An antibody binding this ferredoxin from Gloeobacter must cover a largely helical surface where acidic and basic side chains lie among exposed hydrophobic ones. Burying the hydrophobic groups is favorable, but any charge buried with them loses its water and needs another partner.

Target sequence: MDGSQPAGSVQDQMWRCIDLCLSAHHMCLATAMHRIELGGEAADLAQVRLLLDCAELCQTHANLMSRQSEFHVRVSPLCAEACNRAATACEMLKDDPQAQACAKACRLASESCEKMTYAGSALGATA

Starting antibody Fv: VH: EVQLQQSGAELVKPGASVKLSCTASGFTDDYDYMHWVKQRPEQGLEWIGRIIPGVSFAKYDPKFQGKATITADTSSNTAYLQLSSLTSEDTAVYYCARDSPMDYWGQGTTLTVSS VL: DIVLTQSQKFMSTSVGDRVSVTCKASQNINNDLAWYQQKPGQSPKALIYSASTRFSGVPDRFTGSGSGTDFTLTISNVQSEDLAEYFCQQSYSEPLTFGGGTKLEIK

Predicted starting complex, target first:
């Protein structure tokens, strides 16, 4: 993808991805509740469900990486997609600091999950 | 070009607290780690912990839980290490370092804890 | 915590020689080991990651090898500016840990 490769080992990249996923997990849970408290369009069922789904995928992905499960490569792209959609949902609340922080956490987690998939391709496991 | 500029040397009394700073120039990646590392001549290098400044997510070596607090202010590109309840064992040079692996290091801050 | 042991605290060599610095991990850490150089009065500088991959700008005379528990940093054609202390560091498990260091003196 981009011409600059991460300088660290696969394990260093994995630690970063774990931490970003745990941060996104927390932010998604907190922001789902925040949207419910705001009410109205912010509390839309589909948006709240998306945040809860993203939180669950982020925790699962972090757990798989923490124990070096072979399944993390299958979950990584799914986690990235969920994070991107969650970030978009949060960005729609333009003047909401909680939602904007959640969106940032999700964008960074998604980017890291994508890089984690790339770093794992040397094993041929992404297929 | 990435540079890490650390705050100046500190001389403090036991029991006090201190807050050391590390300001980055040239950083644009919000998910780069900032690490803090303690160096003493006889004990070598010790990893204190790290933070992802973009999401304020910090983790610590358990030995430094309760002693160290790592924070960051992304608007000023500055990371902080706060050390509490200082003792002579906290006398050391403290480094900030960017990312994993730690490919950019600050110049170090000497902390002296003396009665 | 994973303990990294650098059994030689001091080594002496001459310009042009080949020297090897060793690092032994208390358990398998795969290839998740980095090497750092610290010259007197300076901050550490990264040399090697993933046991054997040089950082950009690091001279070819620095090579890393090993996996599992036994790792080696080899400096071929030693130069006077290689006077430094060398540390290994693992990232396999948190907390991250460093070896005790090996001071290289140049005759």
């Amino acid at each position: 993808m981009d011409g600059s490769q991460p300088a660290g080992s696969v394990q260093d990249q994995m630690w970063r991805c774990i931490d970003l996923c745990l941060s996104a997990h927390h932010m998604c849970l907190a922001t789902a509740m925040h949207r419910i408290e705001l009410g109205g369009e912010a509390a839309d069922l589909a948006q709240v469900r998306l945040l809860l789904d993203c939180a669950e995928l982020c925790q699962t992905h972090a757990n798989l990486m923490s124990r070096q499960s072979e399944f993390h490569v299958r979950v990584s792209p799914l986690c990235a997609e969920a994070c991107n959609r969650a970030a978009t949902a949060c960005e729609m609340l333009k003047d909401d600091p909680q939602a904007q922080a959640c969106a940032k956490a999700c964008r960074l987690a998604s980017e890291s999950c994508e890089k984690m998939t790339y770093a794992g391709s040397a094993l041929g496991a992404t297929a | 070009e990435v540079q890490l500029q650390q705050s100046g040397a500190e001389l403090v009394k036991p029991g006090a607290s201190v807050k050391l700073s590390c300001t980055a120039s040239g950083f644009t990646d919000d998910y780069d780690y900032m690490h803090w590392v303690k160096q003493r001549p006889e004990q070598g290098l010790e990893w204190i912990g790290r933070i992802i400044p973009g999401v304020s997510f910090a983790k610590y070596d358990p030995k430094f839980q309760g002693k160290a607090t790592i924070t960051a202010d992304t608007s000023s590109n500055t990371a902080y290490l706060q050390l509490s309840s200082l003792t002579s064992e906290d006398t050391a040079v403290y480094y900030c370092a960017r990312d994993s692996p730690m490919d950019y290091w600050g110049q170090g801050t000497t902390l002296t804890v003396s009665s | 915590d994973i303990v990294l042991t650098q059994s030689q605290k001091f080594m002496s060599t001459s310009v042009g020689d080949r020297v090897s610095v060793t690092c032994k991990a208390s358990q398998n850490i795969n290839n998740d080991l980095a090497w750092y150089q610290q010259k007197p009065g300076q901050s550490p500088k990264a040399l090697i990651y993933s046991a054997s991959t040089r950082f950009s700008g690091v001279p070819d005379r620095f090579t890393g090898s090993g996996s599992g528990t036994d790792f080696t940093l080899t400096i071929s054609n030693v130069q006077s500016e290689d006077l430094a202390e060398y540390f290994c560091q693992q990232s396999y498990s948190e907390p991250l840990t460093f070896g005790g260091g090996t001071k290289l003196e140049i005759k």

All structures here are computer models, and every effect on binding is calculated from them rather than measured. H: marks the antibody's heavy chain and L: its light chain, while residues without a prefix belong to the target. Numbering is sequential along each chain and follows no antibody convention. Each round modifies the incumbent, the best design so far, and is compared with it.

## Round 1: H:Phe57

H:Phe57 to Ile is predicted to weaken binding greatly. In the incumbent, this CDR-H2 ring lies against Asp19, Leu22 and Ser23, whereas the variant cannot be placed reliably on the target. Isoleucine is also hydrophobic, so the broad, flat shape of phenylalanine probably matters.

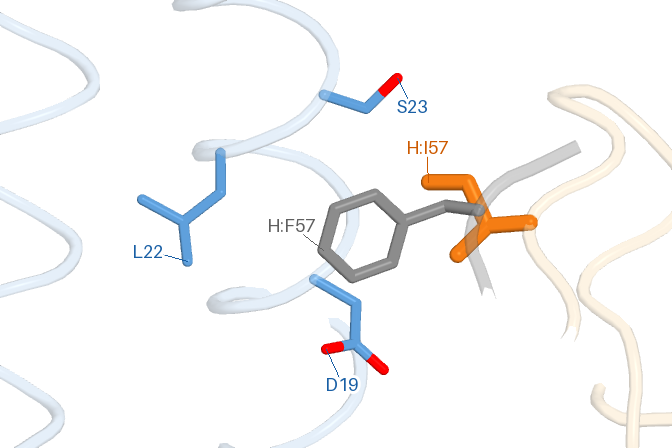
H:Phe57 to Ile beside Asp19, Leu22 and Ser23, with the old side chain gray, the new one orange and target residues blue. Throughout, dashed lines are the polar contacts of just the one model drawn; the text goes by what most predictions agree on, which may be fewer bonds.

## Round 2: H:Tyr31

H:Tyr31 to Gln leaves predicted binding about the same, and the incumbent stays. The CDR-H1 tyrosine rests on Arg16 and Leu20 and hydrogen-bonds to Lys115; glutamine instead forms a hydrogen bond with Glu111. The ring appears dispensable when another polar contact is available.

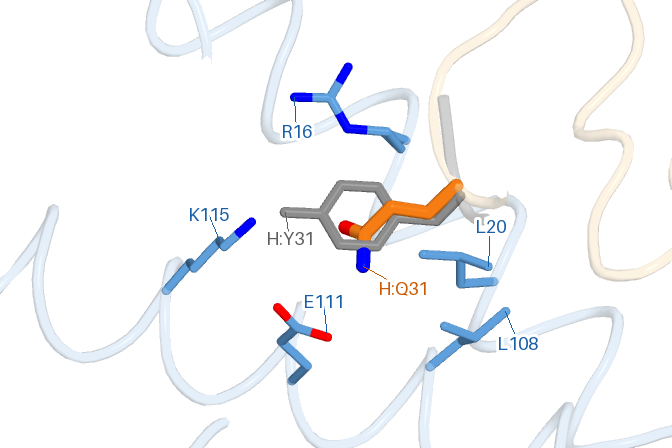
H:Tyr31 to Gln among Arg16, Leu20, Leu108, Glu111 and Lys115.

## Round 3: H:Pro101 and L:Ser91

With H:Pro101 to Thr and L:Ser91 to Arg, the antibody is far less likely to bind, by the model. The CDR-H3 proline sits against Ala7 and Gly8 in a target loop. The CDR-L3 serine hydrogen-bonds to Asp12 and, through a backbone contact, to Trp15. The variant has no dependable pose, and either a looser loop or a crowded arginine could be responsible.

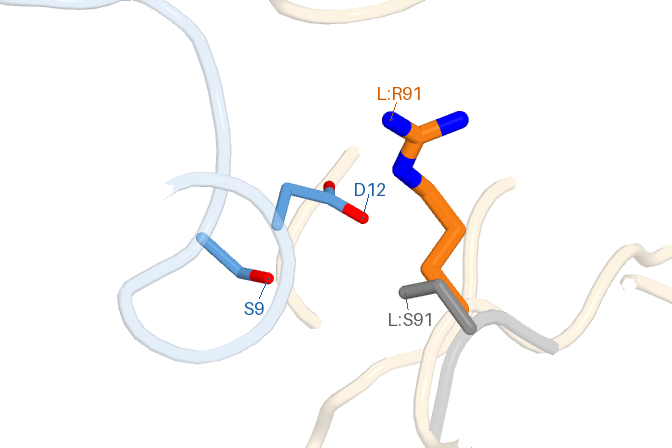
L:Ser91 to Arg near Ser9 and Asp12, with the variant laid onto the earlier pose.

## Round 4: H:Gly54

H:Gly54 to Ala is predicted to strengthen binding, and the variant becomes the incumbent. Both residues only graze Lys104 and Leu108. Elsewhere, H:Lys59 settles against Asp19, which loses its salt bridge with H:Arg50 and its contact with H:Ile52, while H:Tyr31 leaves Leu20. These exchanges do not clearly explain the gain; alanine may help by restricting the flexibility of CDR-H2.

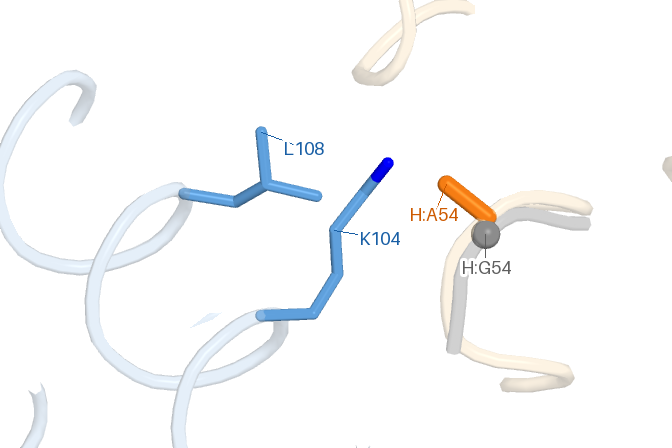
H:Gly54 to Ala next to Lys104 and Leu108.

## Round 5: H:Arg50

H:Arg50 to Tyr is expected to give a much weaker binder. The CDR-H2 arginine makes only glancing contact with Trp15 and Asp19 in the incumbent, yet its replacement leaves no trustworthy pose. Positive charge near Asp19 may count even without a steady salt bridge, or the rigid ring may not fit.

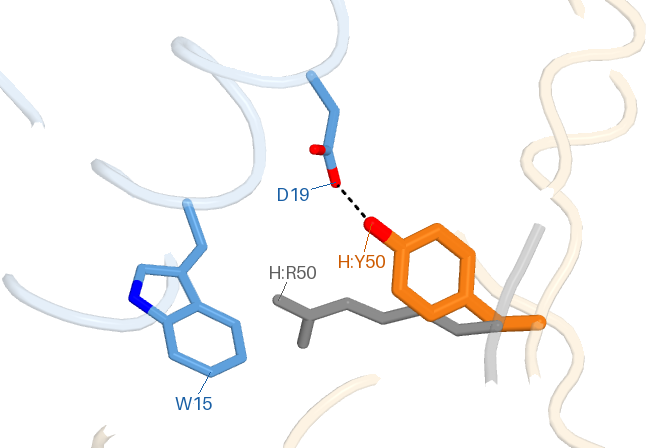
H:Arg50 to Tyr near Trp15 and Asp19.

## Round 6: H:Phe57 and H:Tyr104

Combining H:Phe57 to Glu with H:Tyr104 to Thr is predicted to weaken binding severely. No convincing complex emerges. Glutamate would replace the ring over Asp19, Leu22 and Ser23 with a charge that Asp19 repels, a plausible cause given round 1. H:Tyr104 has no lasting target contact, but its loss from CDR-H3 may also contribute.

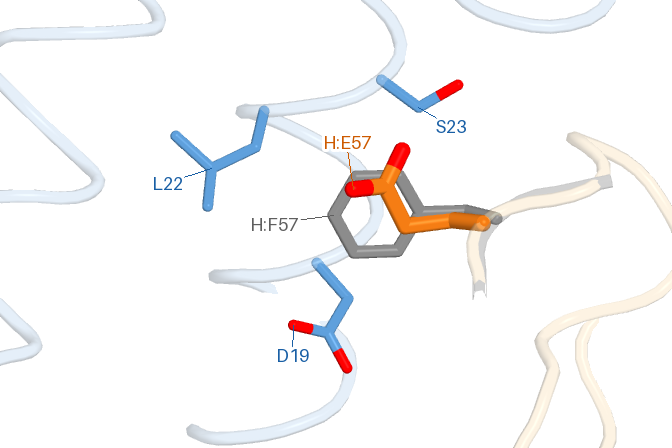
H:Phe57 to Glu beside Asp19, Leu22 and Ser23, with the variant superimposed on the earlier pose.

## Round 7: H:Ser100 and L:Ser93

The variant carrying H:Ser100 to Arg and L:Ser93 to Val is predicted to bind far more weakly. The CDR-H3 serine lies against Asp12, but arginine rests on Trp15 instead, and valine loses the light touch of L:Ser93 on that tryptophan.

The pose shifts. Salt bridges form from H:Asp32 to Arg16 and from H:Arg50 to Asp19, while H:Asp30 parts from Lys104 and Leu108, and H:Tyr31 lifts off Arg16. Added bulk may be displacing the antibody, though neither substitution is tested alone.

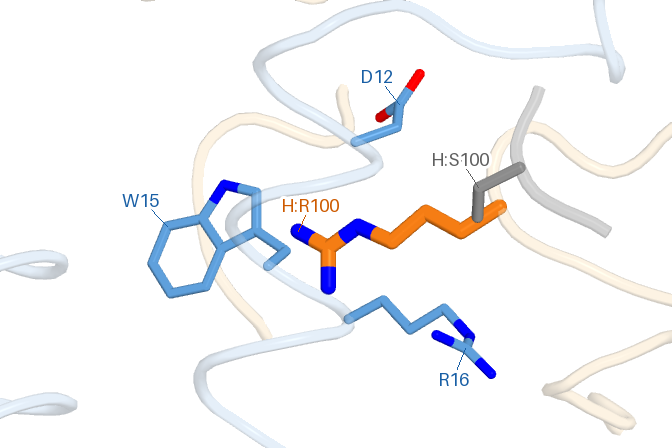
H:Ser100 to Arg with Asp12, Trp15 and Arg16.

## Round 8: H:Ile52 and L:Ser91

Together, H:Ile52 to Phe and L:Ser91 to Asn make binding much less likely, by the model. The antibody adopts a different pose. Where the CDR-H2 isoleucine touches Leu20, phenylalanine meets Arg107, Leu108 and Glu111, and asparagine keeps neither of the serine's hydrogen bonds. Either larger side chain might unsettle the original fit.

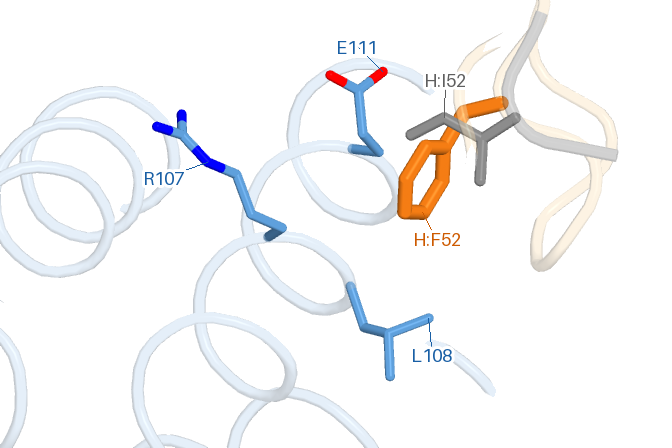
H:Ile52 to Phe near Arg107, Leu108 and Glu111, with the old binder laid onto the new pose.

## Round 9: H:Tyr31

H:Tyr31 to Glu is predicted to bind more tightly and takes over as the incumbent. Here the tyrosine contacts Arg16, Glu111 and Lys115, with hydrogen bonds to Lys115 and, through backbone, to Arg16. Glutamate trades these for a salt bridge with Lys115, and H:Lys59 eases away from Asp19. Since the similarly sized glutamine made no difference in round 2, negative charge is the likely advantage.

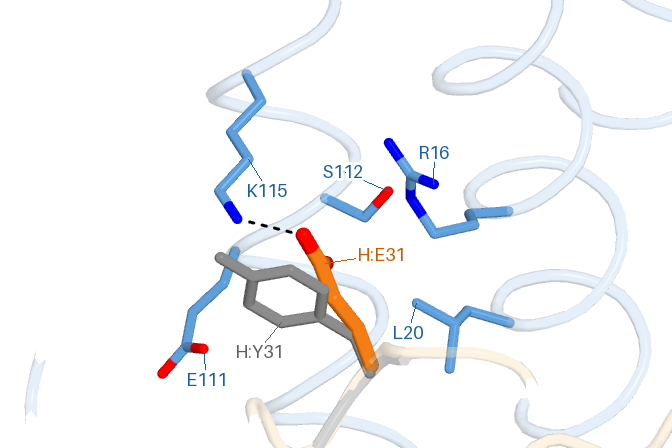
H:Tyr31 to Glu among Arg16, Leu20, Glu111, Ser112 and Lys115.

## Round 10: L:Ser91

L:Ser91 to Tyr brings a large predicted weakening of binding. The ring spreads over Gly8, Gln11 and Asp12, and the backbone hydrogen bond with Trp15 survives. However, the hydrogen bond to Asp12 disappears, as does a backbone bond between H:Ser100 and Arg16. Extra contact area seems a poor substitute for a well-placed hydroxyl.

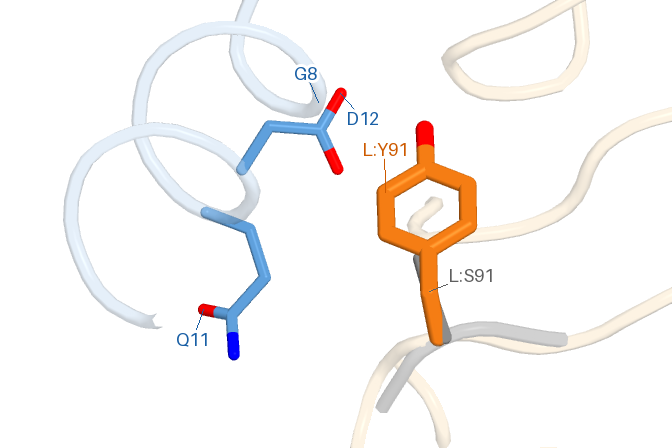
L:Ser91 to Tyr against Gly8, Gln11 and Asp12.

## Round 11: H:Asp32

After H:Asp32 to Leu, the antibody is expected to be a far weaker binder. This CDR-H1 aspartate has no persistent target contact in the incumbent, so contacts do not explain why the variant lacks a reliable pose. The carboxylate may support the loop or attract nearby Arg16, with which it pairs in round 7.

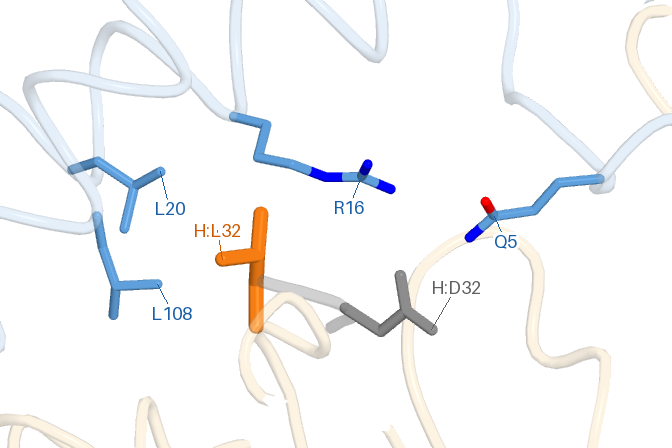
H:Asp32 to Leu with Gln5, Arg16, Leu20 and Leu108.

## Round 12: H:Asp99 and L:Glu94

Pairing H:Asp99 to Glu with L:Glu94 to Asp is predicted to weaken binding. Both keep their charges and contacts: H:99 bridges to Arg16, and L:94 lies on Trp15 near the like-charged Asp19. Around them, H:Glu31 gains contact with Arg16 and L:Tyr92 a backbone hydrogen bond with Trp15, but H:Val55 leaves Ser23 and H:Ser100 loses its bond to Arg16. Altered side-chain length at either position may disturb the surrounding fit.

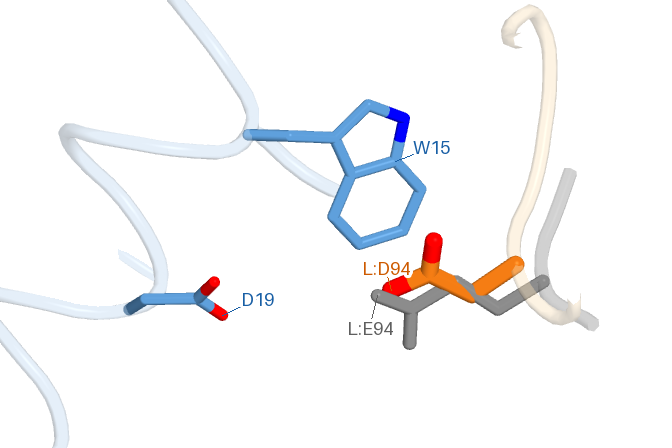
L:Glu94 to Asp beside Trp15 and Asp19.

## Round 13: H:Ala58

H:Ala58 to Thr has essentially no predicted effect on binding and is not retained. Neither residue at this CDR-H2 position engages the target steadily. H:Glu31 gains packing against Arg16 and H:Lys59 against Asp19, while the bond between H:Ser100 and Arg16 is lost. Losing that bond is therefore not always costly.

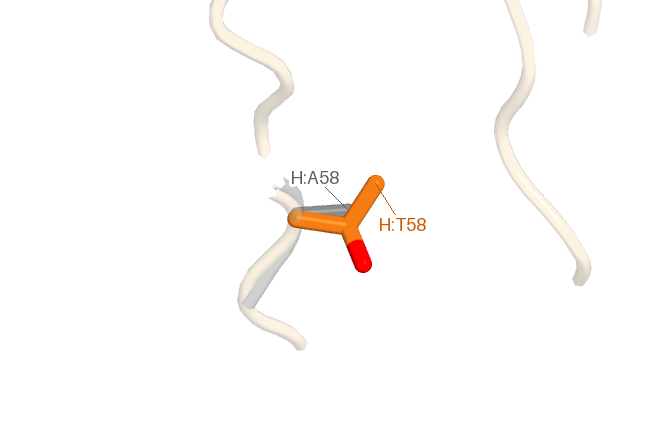
H:Ala58 to Thr, with no target residue close enough to draw.

## Round 14: L:Asp32

With L:Asp32 to Asn, the antibody is about as likely to bind, by the model, so the incumbent stands. Both side chains rest against Gln11 from CDR-L1. Their similar shape, and a neutral partner, may explain why charge matters little here.

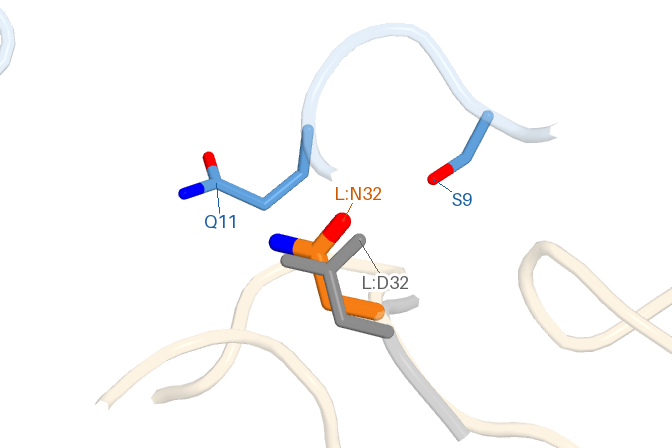
L:Asp32 to Asn near Ser9 and Gln11.

## Round 15: L:Ser91

L:Ser91 to Lys is predicted to bind more weakly. Lysine might seem a natural partner for Asp12, but it lies against Trp15, forms no salt bridge and loses the serine's hydrogen bonds. H:Glu31 gains contact with Arg16 as H:Ser100 loses its bond there. As with tyrosine, the longer side chain apparently cannot put its polar group where Asp12 can use it.

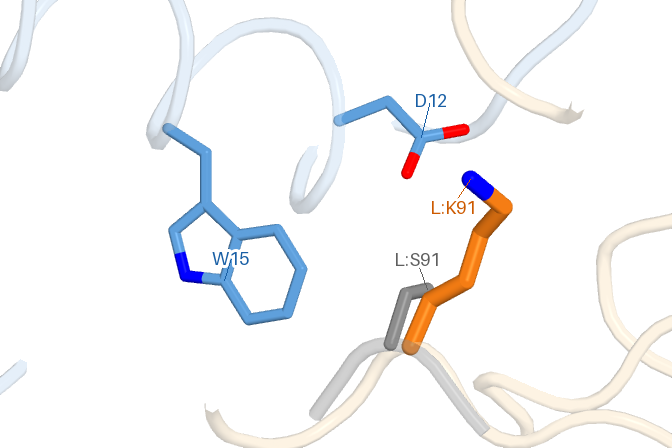
L:Ser91 to Lys with Asp12 and Trp15.

## Round 16: H:Asp99 and L:Pro95

H:Asp99 to Tyr together with L:Pro95 to Val is expected to make a stronger binder, and both substitutions enter the incumbent. The salt bridge from H:99 to Arg16 is lost, and neither new residue touches the target steadily; nor does the old proline.

H:Glu31 gives up Lys115, forms a backbone hydrogen bond with Arg16 and takes over contact with Leu108 from H:Asp30, approaching the like-charged Glu111. H:Ser100 loses its bond to Arg16. The contacts offer no clear explanation. The CDR3 loops may be better seated, but neither substitution can take the credit alone.

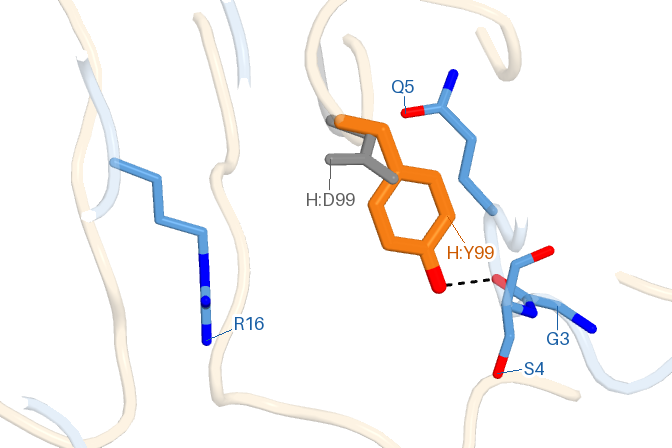
H:Asp99 to Tyr near Gly3, Ser4, Gln5 and Arg16.

## What the site asks of a binder

The best design carries H:Gly54 to Ala, H:Tyr31 to Glu, H:Asp99 to Tyr and L:Pro95 to Val. It is predicted to bind far more tightly than the starting antibody, with a confidently modelled interface.

Final antibody Fv: VH: EVQLQQSGAELVKPGASVKLSCTASGFTDDEDYMHWVKQRPEQGLEWIGRIIPAVSFAKYDPKFQGKATITADTSSNTAYLQLSSLTSEDTAVYYCARYSPMDYWGQGTTLTVSS VL: DIVLTQSQKFMSTSVGDRVSVTCKASQNINNDLAWYQQKPGQSPKALIYSASTRFSGVPDRFTGSGSGTDFTLTISNVQSEDLAEYFCQQSYSEVLTFGGGTKLEIK

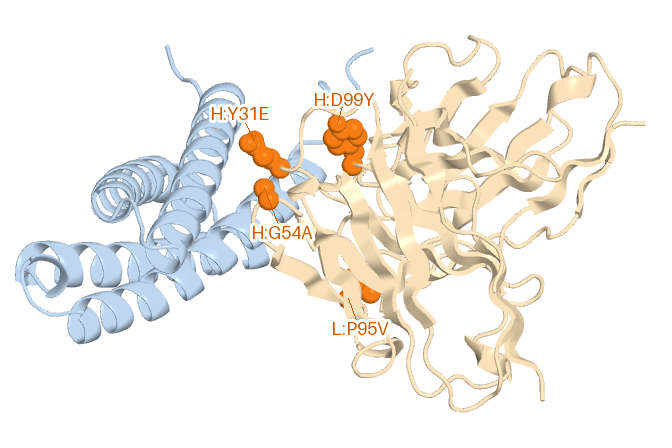
The final complex, with the target pale blue, the binder pale orange and side chains that differ from the start shown as orange spheres.

The predictions favor an interface centered on the helical stretch from Gln11 to Ser23. Asp19 is met by the positive charges of H:Arg50 and H:Lys59 and a hydrogen bond from H:Tyr33. Beside it, Leu22 and Ser23 suit the flat ring of H:Phe57, flanked by the aliphatic H:Ile52 on Leu20 and H:Val55 on Ser23 and Ala105. Asp12 suits small residues, above all the hydroxyl of L:Ser91, with H:Ser100 alongside, while CDR-L3 holds Gln11 and Trp15 through backbone hydrogen bonds.

Acidic residues are favored in CDR-H1: H:Asp32 pairs with Arg16 in the final model, and glutamate does best among the residues tried at H:31, although its bridge to Lys115 does not persist. Alanine is preferred to glycine at H:54, and H:Tyr99 with L:Val95 is supported only as a pair. H:58 and L:32 tolerate the modest changes tried.

The predictions argue against enlarging L:Ser91, removing the ring at H:57, or giving up the charges of H:Arg50 and H:Asp32. Added bulk at H:52 or H:100 is also suspect, though seen only in combination with other substitutions.